# Nanobody variants against a bacterial SCP orthologue domain

The target was a bacterial SCP orthologue domain-containing protein: MPRRTIDDGDGRSALAAVQGGSTARADVATAVRWTLQRLAEDVPGNSVEVRVPPYAAVQAIPGPRHTRGTPPNVVETDAATWIALATGTLRWDEAVEAARVSASGSRADLTEFLPVRLAG

The starting nanobody was: ELQLVESGGGLVQAGGSLTVSCAASGFTFSDYTMGWSRQAPGKERELVAAITDTGWKYYADTVKGRFTISRDNAKNTLYLQMNSLKPEDTAMYYCAADLDRDNYIWIDEYDYWGQGTQVTVSG

Predicted complex (target, then binder):
Amino acid sequence: MPRRTIDDGDGRSALAAVQGGSTARADVATAVRWTLQRLAEDVPGNSVEVRVPPYAAVQAIPGPRHTRGTPPNVVETDAATWIALATGTLRWDEAVEAARVSASGSRADLTEFLPVRLAG
Amino acid sequence: ELQLVESGGGLVQAGGSLTVSCAASGFTFSDYTMGWSRQAPGKERELVAAITDTGWKYYADTVKGRFTISRDNAKNTLYLQMNSLKPEDTAMYYCAADLDRDNYIWIDEYDYWGQGTQVTVSG
Repeated sequence: MPRRTIDDGDGRSALAAVQGGSTARADVATAVRWTLQRLAEDVPGNSVEVRVPPYAAVQAIPGPRHTRGTPPNVVETDAATWIALATGTLRWDEAVEAARVSASGSRADLTEFLPVRLAG
Repeated sequence: ELQLVESGGGLVQAGGSLTVSCAASGFTFSDYTMGWSRQAPGKERELVAAITDTGWKYYADTVKGRFTISRDNAKNTLYLQMNSLKPEDTAMYYCAADLDRDNYIWIDEYDYWGQGTQVTVSG
């Protein structure tokens, strides 16, 4: 098991705090990390790296893996945008159109994987 | 036996440049996220820059555009090139390693630090 896994209870509590207006670093970091963890658990693979600086990145999503030194498909976004995408308050196409995400590579499209399954 | 040894610190005039290095041993350097943190007297330690095993780079806003992090995996060495130095950059600079090898990269958490190298910017 990964050493840095976040318990669902802790993740949900942090997410609720952020949605309620918390800007505390610990709440934001836990919410971002937990939602990224849930994505990687629900859609395991190494075809896309999803980055949310300064907190975290995960590799997720089935598909071809690039064999060079870096992943060929990268999604990068800030914490607020990632949380909005993960919870479904912002659609992927809206985020791309508003230039709120940086997506690089032919498979860097999260449309079918968002929102993340955060219940239960 | 895990060691992080920083070097290259010193006194430099404002506007000048300096490179600090970190020699790493005792682990597979290329597998892990590495970072530079700094601590000025009376202040909390802060993350300055990080570089992942996949080459992703992060910079704190206070140094973005002036500092460049890099790694040489063949030499097990981490670098921080510091340009346009200001007196506010005066601090002890620490090399740090994140040795947790899960699919999750927690970019501002580190398991191990070196002893640091002092950078002092005068003027």

The site combined a strand at target Tyr55 to Gln59 with a basic patch of target Arg4, Arg25 and Arg33. CDR3 paired with the strand and offered acidic side chains to the arginines, while CDR2 lay around target Pro53 and Pro54.

All structures and outcomes here were computed predictions, not measurements. Numbering is sequential along each chain, and residues belong to the binder unless marked as the target's.

## CDR3 between the strand and the arginines

The first candidate, with leucine in place of both Tyr104 and Ile107, ranked about level with the start, which remained the incumbent, or best design so far. Leu104 still touched target Gln37 and Val58. Leu107 kept the backbone hydrogen bond to target Tyr55 and added neighbouring contacts, without evident benefit.

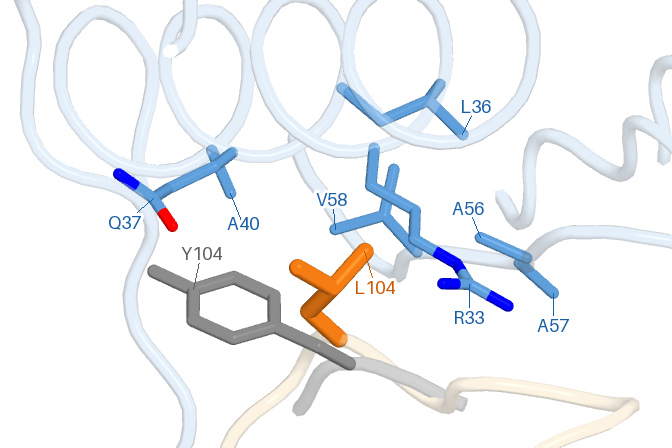
Leucine (orange) in place of Tyr104 (gray), with target residues including Gln37 and Val58 in blue. The close-ups each come from a single predicted structure, whose polar contacts are dashed; the text goes by what most predictions agree on, which may be fewer bonds.

Phenylalanine in place of Tyr58, with glycine in place of Tyr104, ranked worse. The tyrosines had rested on target Pro54 and on target Gln37 and Val58, respectively. No reliable pose emerged, but glycine may have cost packing and loosened the loop.

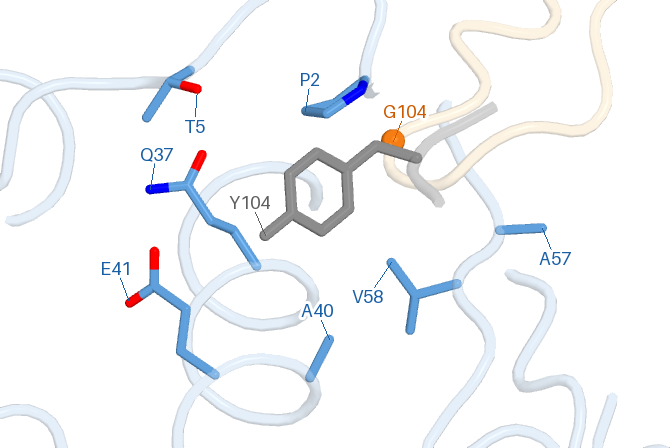
Glycine in place of Tyr104, near target Gln37 and Val58.

With glutamate in place of Asp100 and tryptophan in place of Asp111, the modelled interaction got weaker. Both aspartates had formed salt bridges with target Arg4. Lost charge or added bulk could have mattered, though the new arrangement was uncertain.

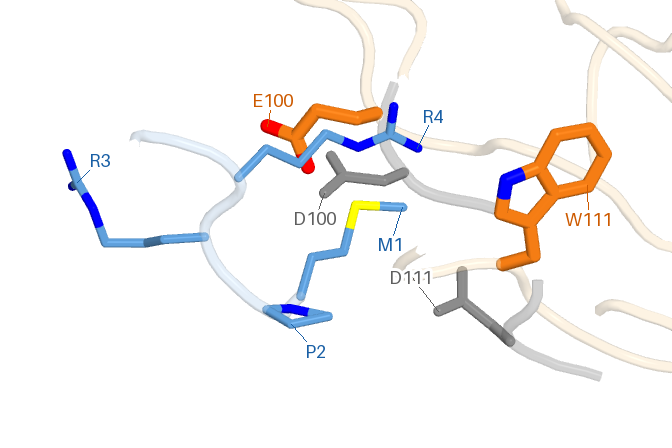
Glutamate in place of Asp100 and tryptophan in place of Asp111, near target Arg3 and Arg4.

Phenylalanine in place of Tyr104 plus glutamine in place of Trp106 was predicted to bind more weakly. Trp106 had lain against target Arg4, Arg33 and Ala56 and hydrogen-bonded to the target backbone. Glutamine perhaps covered that surface poorly, but there was no dependable structure to check.

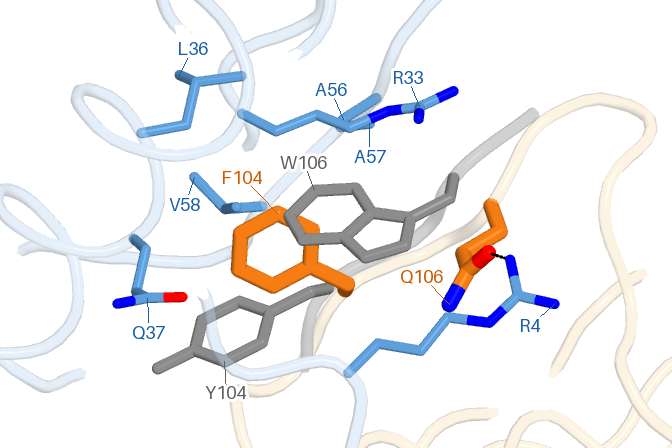
Phenylalanine in place of Tyr104 and glutamine in place of Trp106, near target Arg33 and Val58.

Tryptophan in place of Asp98, with valine in place of Trp106, also ranked worse. This removed a salt bridge to target Arg4 along with the ring lying against it. The candidate could not be placed reliably, and neither loss could be blamed alone.

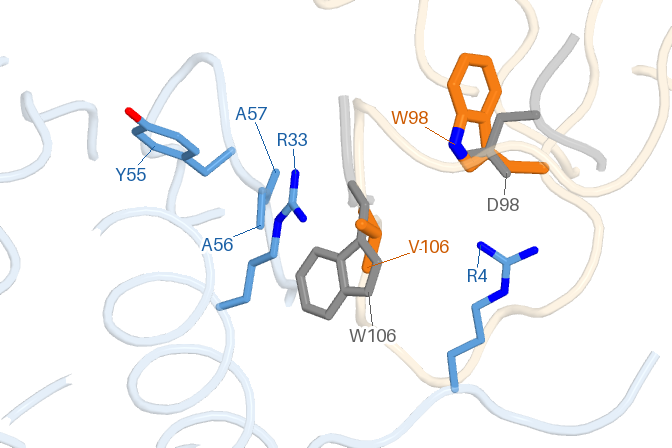
Tryptophan in place of Asp98 and valine in place of Trp106, near target Arg4 and Arg33.

Serine in place of Asp100 and phenylalanine in place of Tyr104 ranked better, giving a new incumbent. Ser100 traded the salt bridge with target Arg4 for a hydrogen bond. Phe104 kept its contacts with target Gln37 and Val58 and reached target Arg33, which lost its salt bridge to Glu109. A less polar ring may have suited this patch, but neither mutation was tested alone.

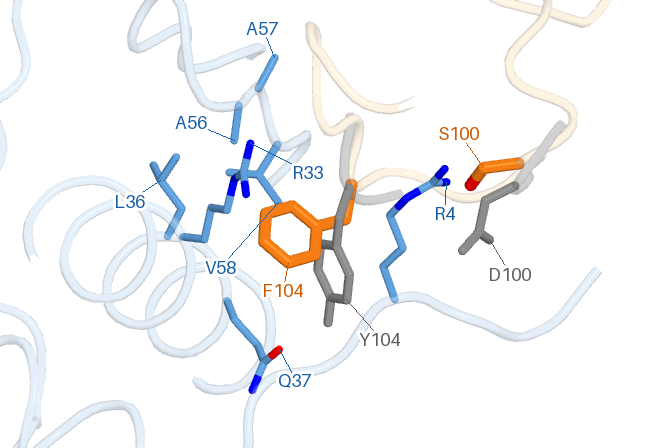
Serine in place of Asp100 and phenylalanine in place of Tyr104, near target Arg4, Arg33 and Val58.

## The strand pairing and its flanks

With tyrosine in place of Ile107, the modelled interaction got far weaker. Ile107 had sat against target Pro54 and Tyr55, bonding backbone to backbone with the latter. A large ring may have crowded that pairing, although no trustworthy pose showed it.

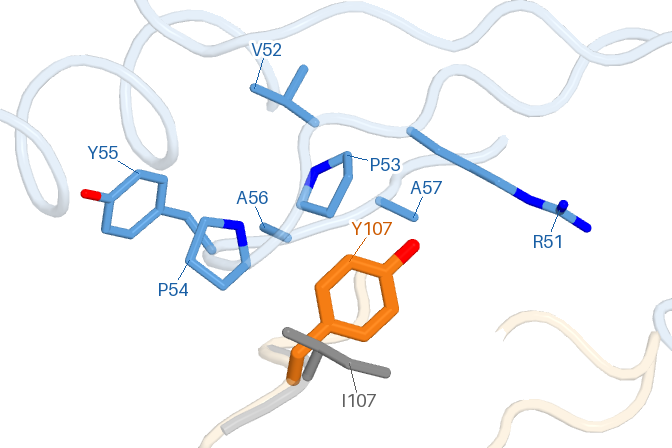
Tyrosine in place of Ile107, near target Pro54 and Tyr55.

Threonine in place of Ser100 and leucine in place of Ile107 left the ranking essentially unchanged, so the incumbent stayed. Thr100 touched target Arg4 without the hydrogen bond, while Leu107 left target Tyr55 and reached target Pro53. The contacts did not explain why those losses were tolerated.

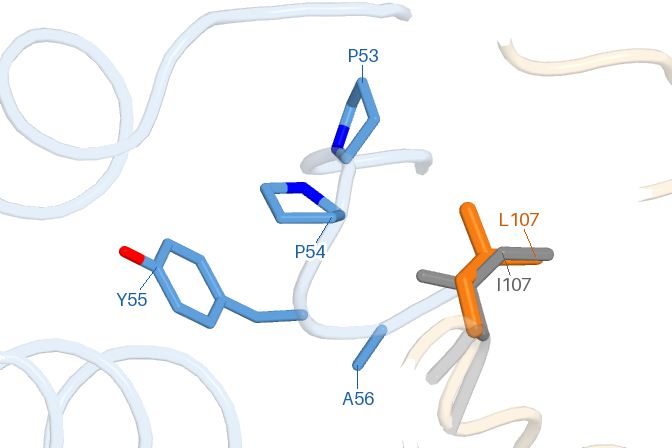
Leucine in place of Ile107, near target Pro53, Pro54 and Tyr55.

Leucine in place of Asn103, with tyrosine in place of Asp111, ranked far worse. Asn103 had paired with the backbone of target Gln59, and Asp111 had touched target Met1. The new pose was unresolved, but a hydrophobic side chain may have suited the polar surroundings of position 103 poorly.

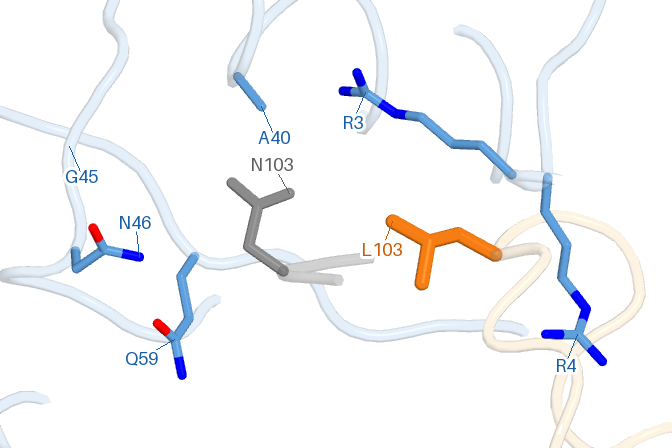
Leucine in place of Asn103, laid onto the incumbent's pose near target Asn46 and Gln59.

Isoleucine in place of Trp106 was predicted to bind more weakly. Tryptophan had covered target Arg4, Ile6 and Arg33, whereas isoleucine only grazed target Arg33, Tyr55 and Ala56. Glu109 regained its salt bridge, but Asp53 and Asp98 lost theirs to target Arg68 and Arg4, suggesting a wider rearrangement.

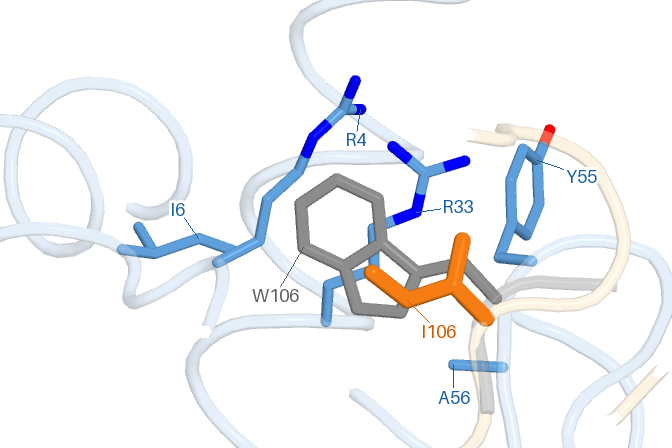
Isoleucine in place of Trp106, near target Arg4, Ile6 and Arg33.

Leucine in place of Ile105 together with isoleucine in place of Trp106 ranked far worse. Ile105 had paired with the backbone of target Ala57. Since the drop exceeded that for Ile106 alone, the strand-favouring β-branch at 105 may have mattered, though the resulting geometry was uncertain.

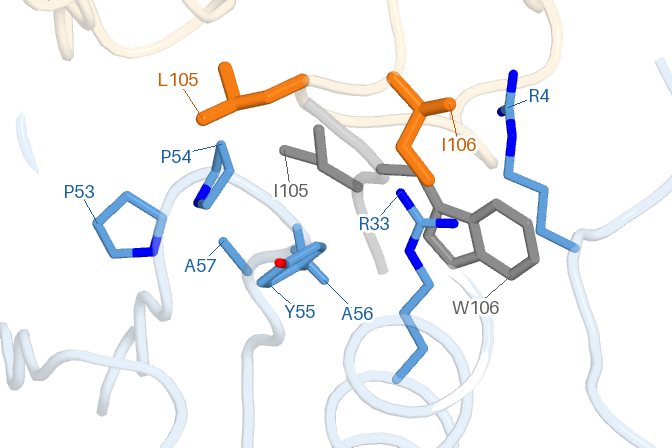
Leucine in place of Ile105 and isoleucine in place of Trp106, laid onto the incumbent's pose near target Arg33 and Ala57.

Arginine in place of Glu109 made the modelled interaction weaker. Glu109 had only brushed target Arg4 and Arg33, but a positive charge there could have repelled both. No reliable structure was available to confirm this.

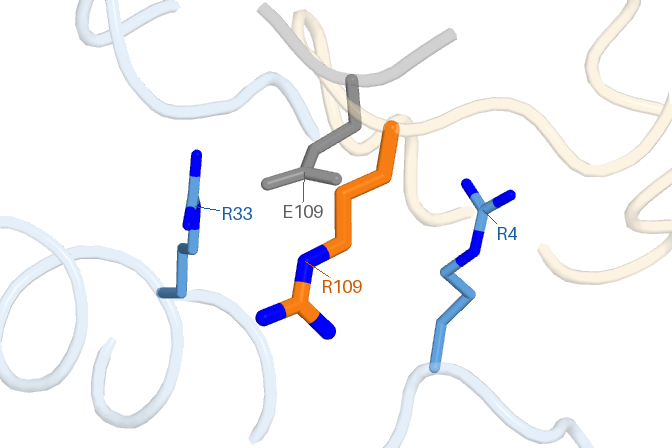
Arginine in place of Glu109, near target Arg4 and Arg33.

## CDR2 and the CDR3 face toward target Arg33

Isoleucine in place of Lys57 was predicted to bind more tightly and was carried forward. Neither side chain touched the target consistently, so contacts did not explain the gain. Shedding positive charge against an arginine-rich target was one possibility.

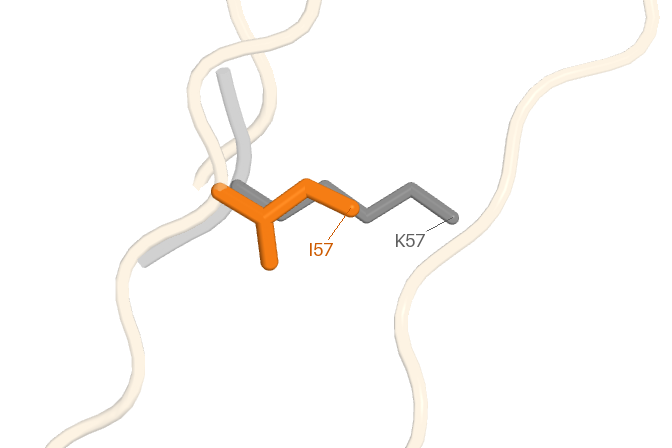
Isoleucine in place of Lys57, with no target residue close enough to draw.

Isoleucine in place of Trp106, with glutamate in place of Asp111, ranked far better and became the incumbent. Ile106 kept only target Arg33 among the tryptophan's partners, and Glu111 made no lasting contact. Elsewhere, Tyr58 gained packing against target Pro53, and Ile105 against target Ala57 and Arg68, perhaps reflecting a better seat along the strand. Ile106 had ranked worse earlier, so its effect apparently depended on Glu111, Ile57 or both.

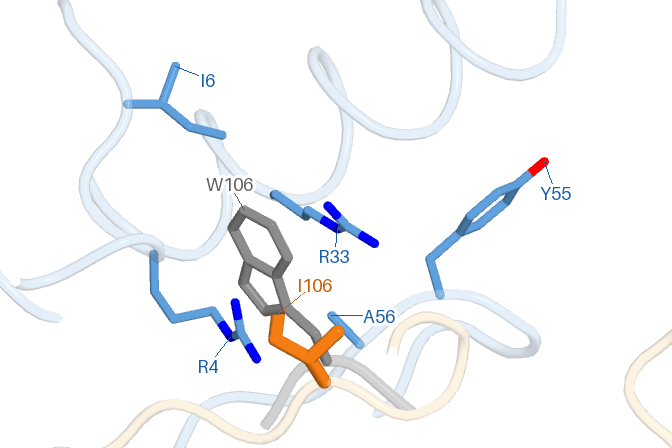
Isoleucine in place of Trp106, near target Arg4, Ile6 and Arg33.

## Both ends of the paired strand

Aspartate in place of Asn103 and phenylalanine in place of Ile105 ranked worse. Backbone pairing survived, but Asp103 lacked the asparagine's side-chain hydrogen bonds to target Gly45, Asn46 and Gln59, plausibly because a carboxylate has no donor. Phe105 also exchanged target Arg68 for target Gln59, so either mutation could have contributed.

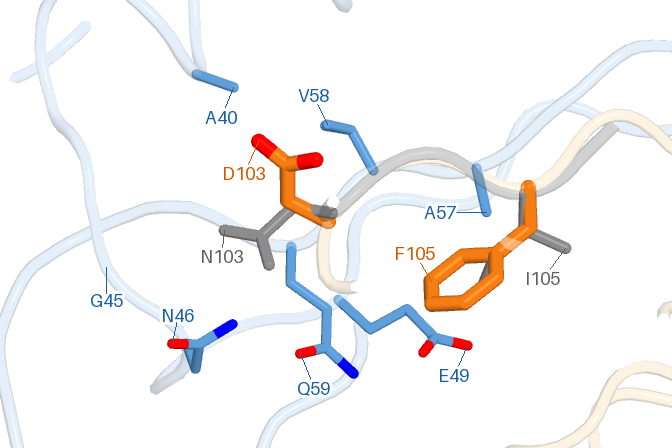
Aspartate in place of Asn103 and phenylalanine in place of Ile105, near target Asn46, Ala57 and Gln59.

With phenylalanine in place of Asn103, predicted binding was far weaker. The hydrogen-bond network vanished, and the ring only skimmed target Ala57, Val58 and Gln59. Thr54 also lost its hydrogen bond to target Glu49, suggesting that the disturbance reached CDR2.

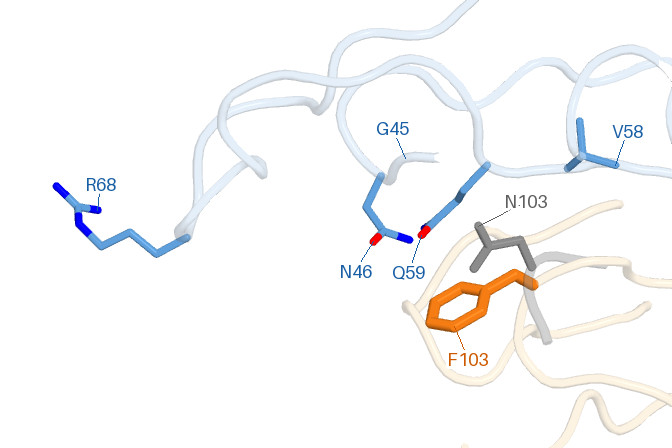
Phenylalanine in place of Asn103, near target Gly45, Asn46 and Gln59.

Glutamate in place of Thr54, with methionine in place of Ile107, ranked far worse. Thr54 had hydrogen-bonded to target Glu49, whereas Glu54, possibly repelled, found no stable partner. Trp56 lost packing too. Met107 kept the backbone pairing, making position 54 the likelier, though unproven, cause.

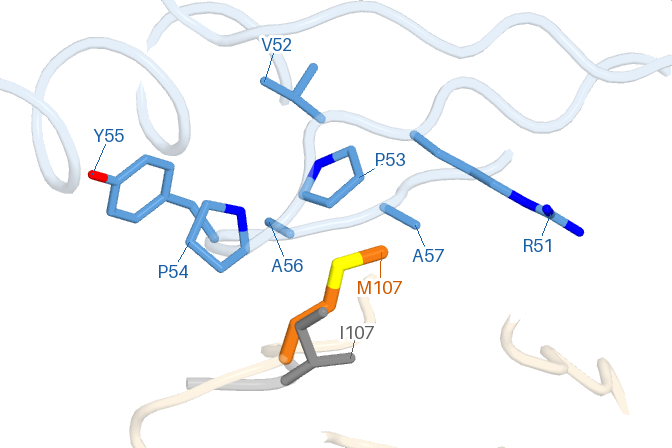
Methionine in place of Ile107, near target Pro53, Pro54 and Tyr55.

Leucine in place of Ile107 and tryptophan in place of Tyr110 made the modelled interaction far weaker. Leu107 kept its backbone bond to target Tyr55 but lost the packing there, and Asp53 lost its salt bridge to target Arg68. Neither ring at 110 engaged the target steadily. Because Leu107 had been tolerated in earlier candidates, Trp110 may have acted indirectly through loop shape.

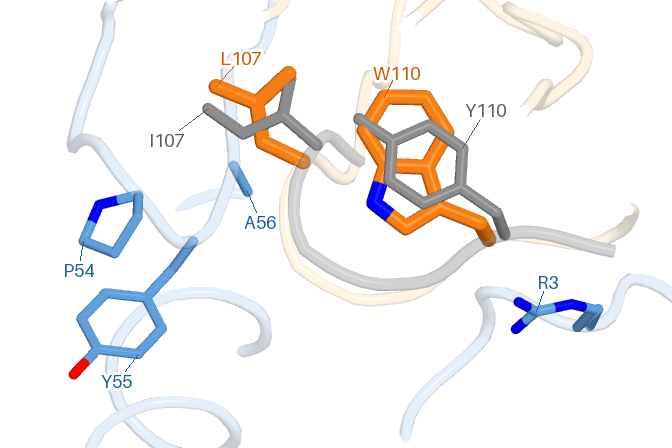
Leucine in place of Ile107 and tryptophan in place of Tyr110, near target Arg3, Pro54 and Tyr55.

## The whole interface

The best design carried Ile57, Ser100, Phe104, Ile106 and Glu111, and ranked far better than the start, with a confidently predicted interface: ELQLVESGGGLVQAGGSLTVSCAASGFTFSDYTMGWSRQAPGKERELVAAITDTGWIYYADTVKGRFTISRDNAKNTLYLQMNSLKPEDTAMYYCAADLSRDNFIIIDEYEYWGQGTQVTVSG

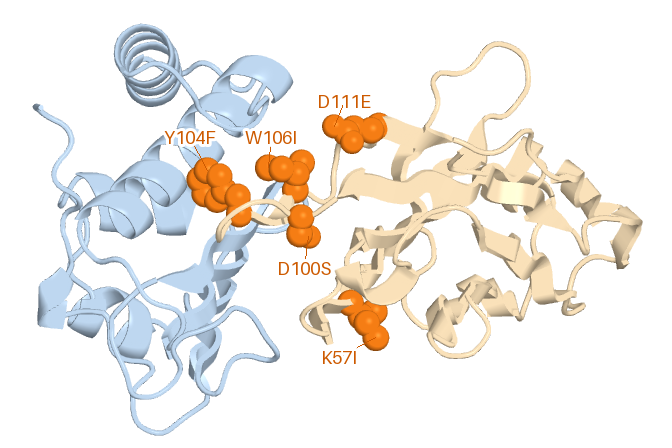
The final complex, with the target pale blue, the binder pale orange and side chains that differ from the start as orange spheres.

The predictions favoured a CDR3 whose backbone paired with target Gln59, Ala57 and Tyr55 through positions 103, 105 and 107. That meant a hydrogen-bonding asparagine at 103 and aliphatic isoleucines at 105 and 107. Between them, hydrophobic Phe104 covered target Leu36 and Val58, while Ile106 met target Arg33 and was favoured only alongside Ile57 and Glu111.

Around this core, the favoured design matched acids to arginines: Asp53 to target Arg68, Asp98 to target Arg3 and Arg4, Asp108 to target Arg25 and Arg33, and Glu109 to target Arg33. CDR2 supplied a small hydroxyl side chain at 54 for target Glu49, and aromatics at 56 and 58 for the target's prolines.

The predictions disfavoured phenylalanine at 103, tyrosine at 107 and arginine at 109, and preferred isoleucine to lysine at 57. Glutamate at 54, glycine at 104, leucine at 105 and tryptophan at 110 also looked worth avoiding, although each was tested only with another mutation.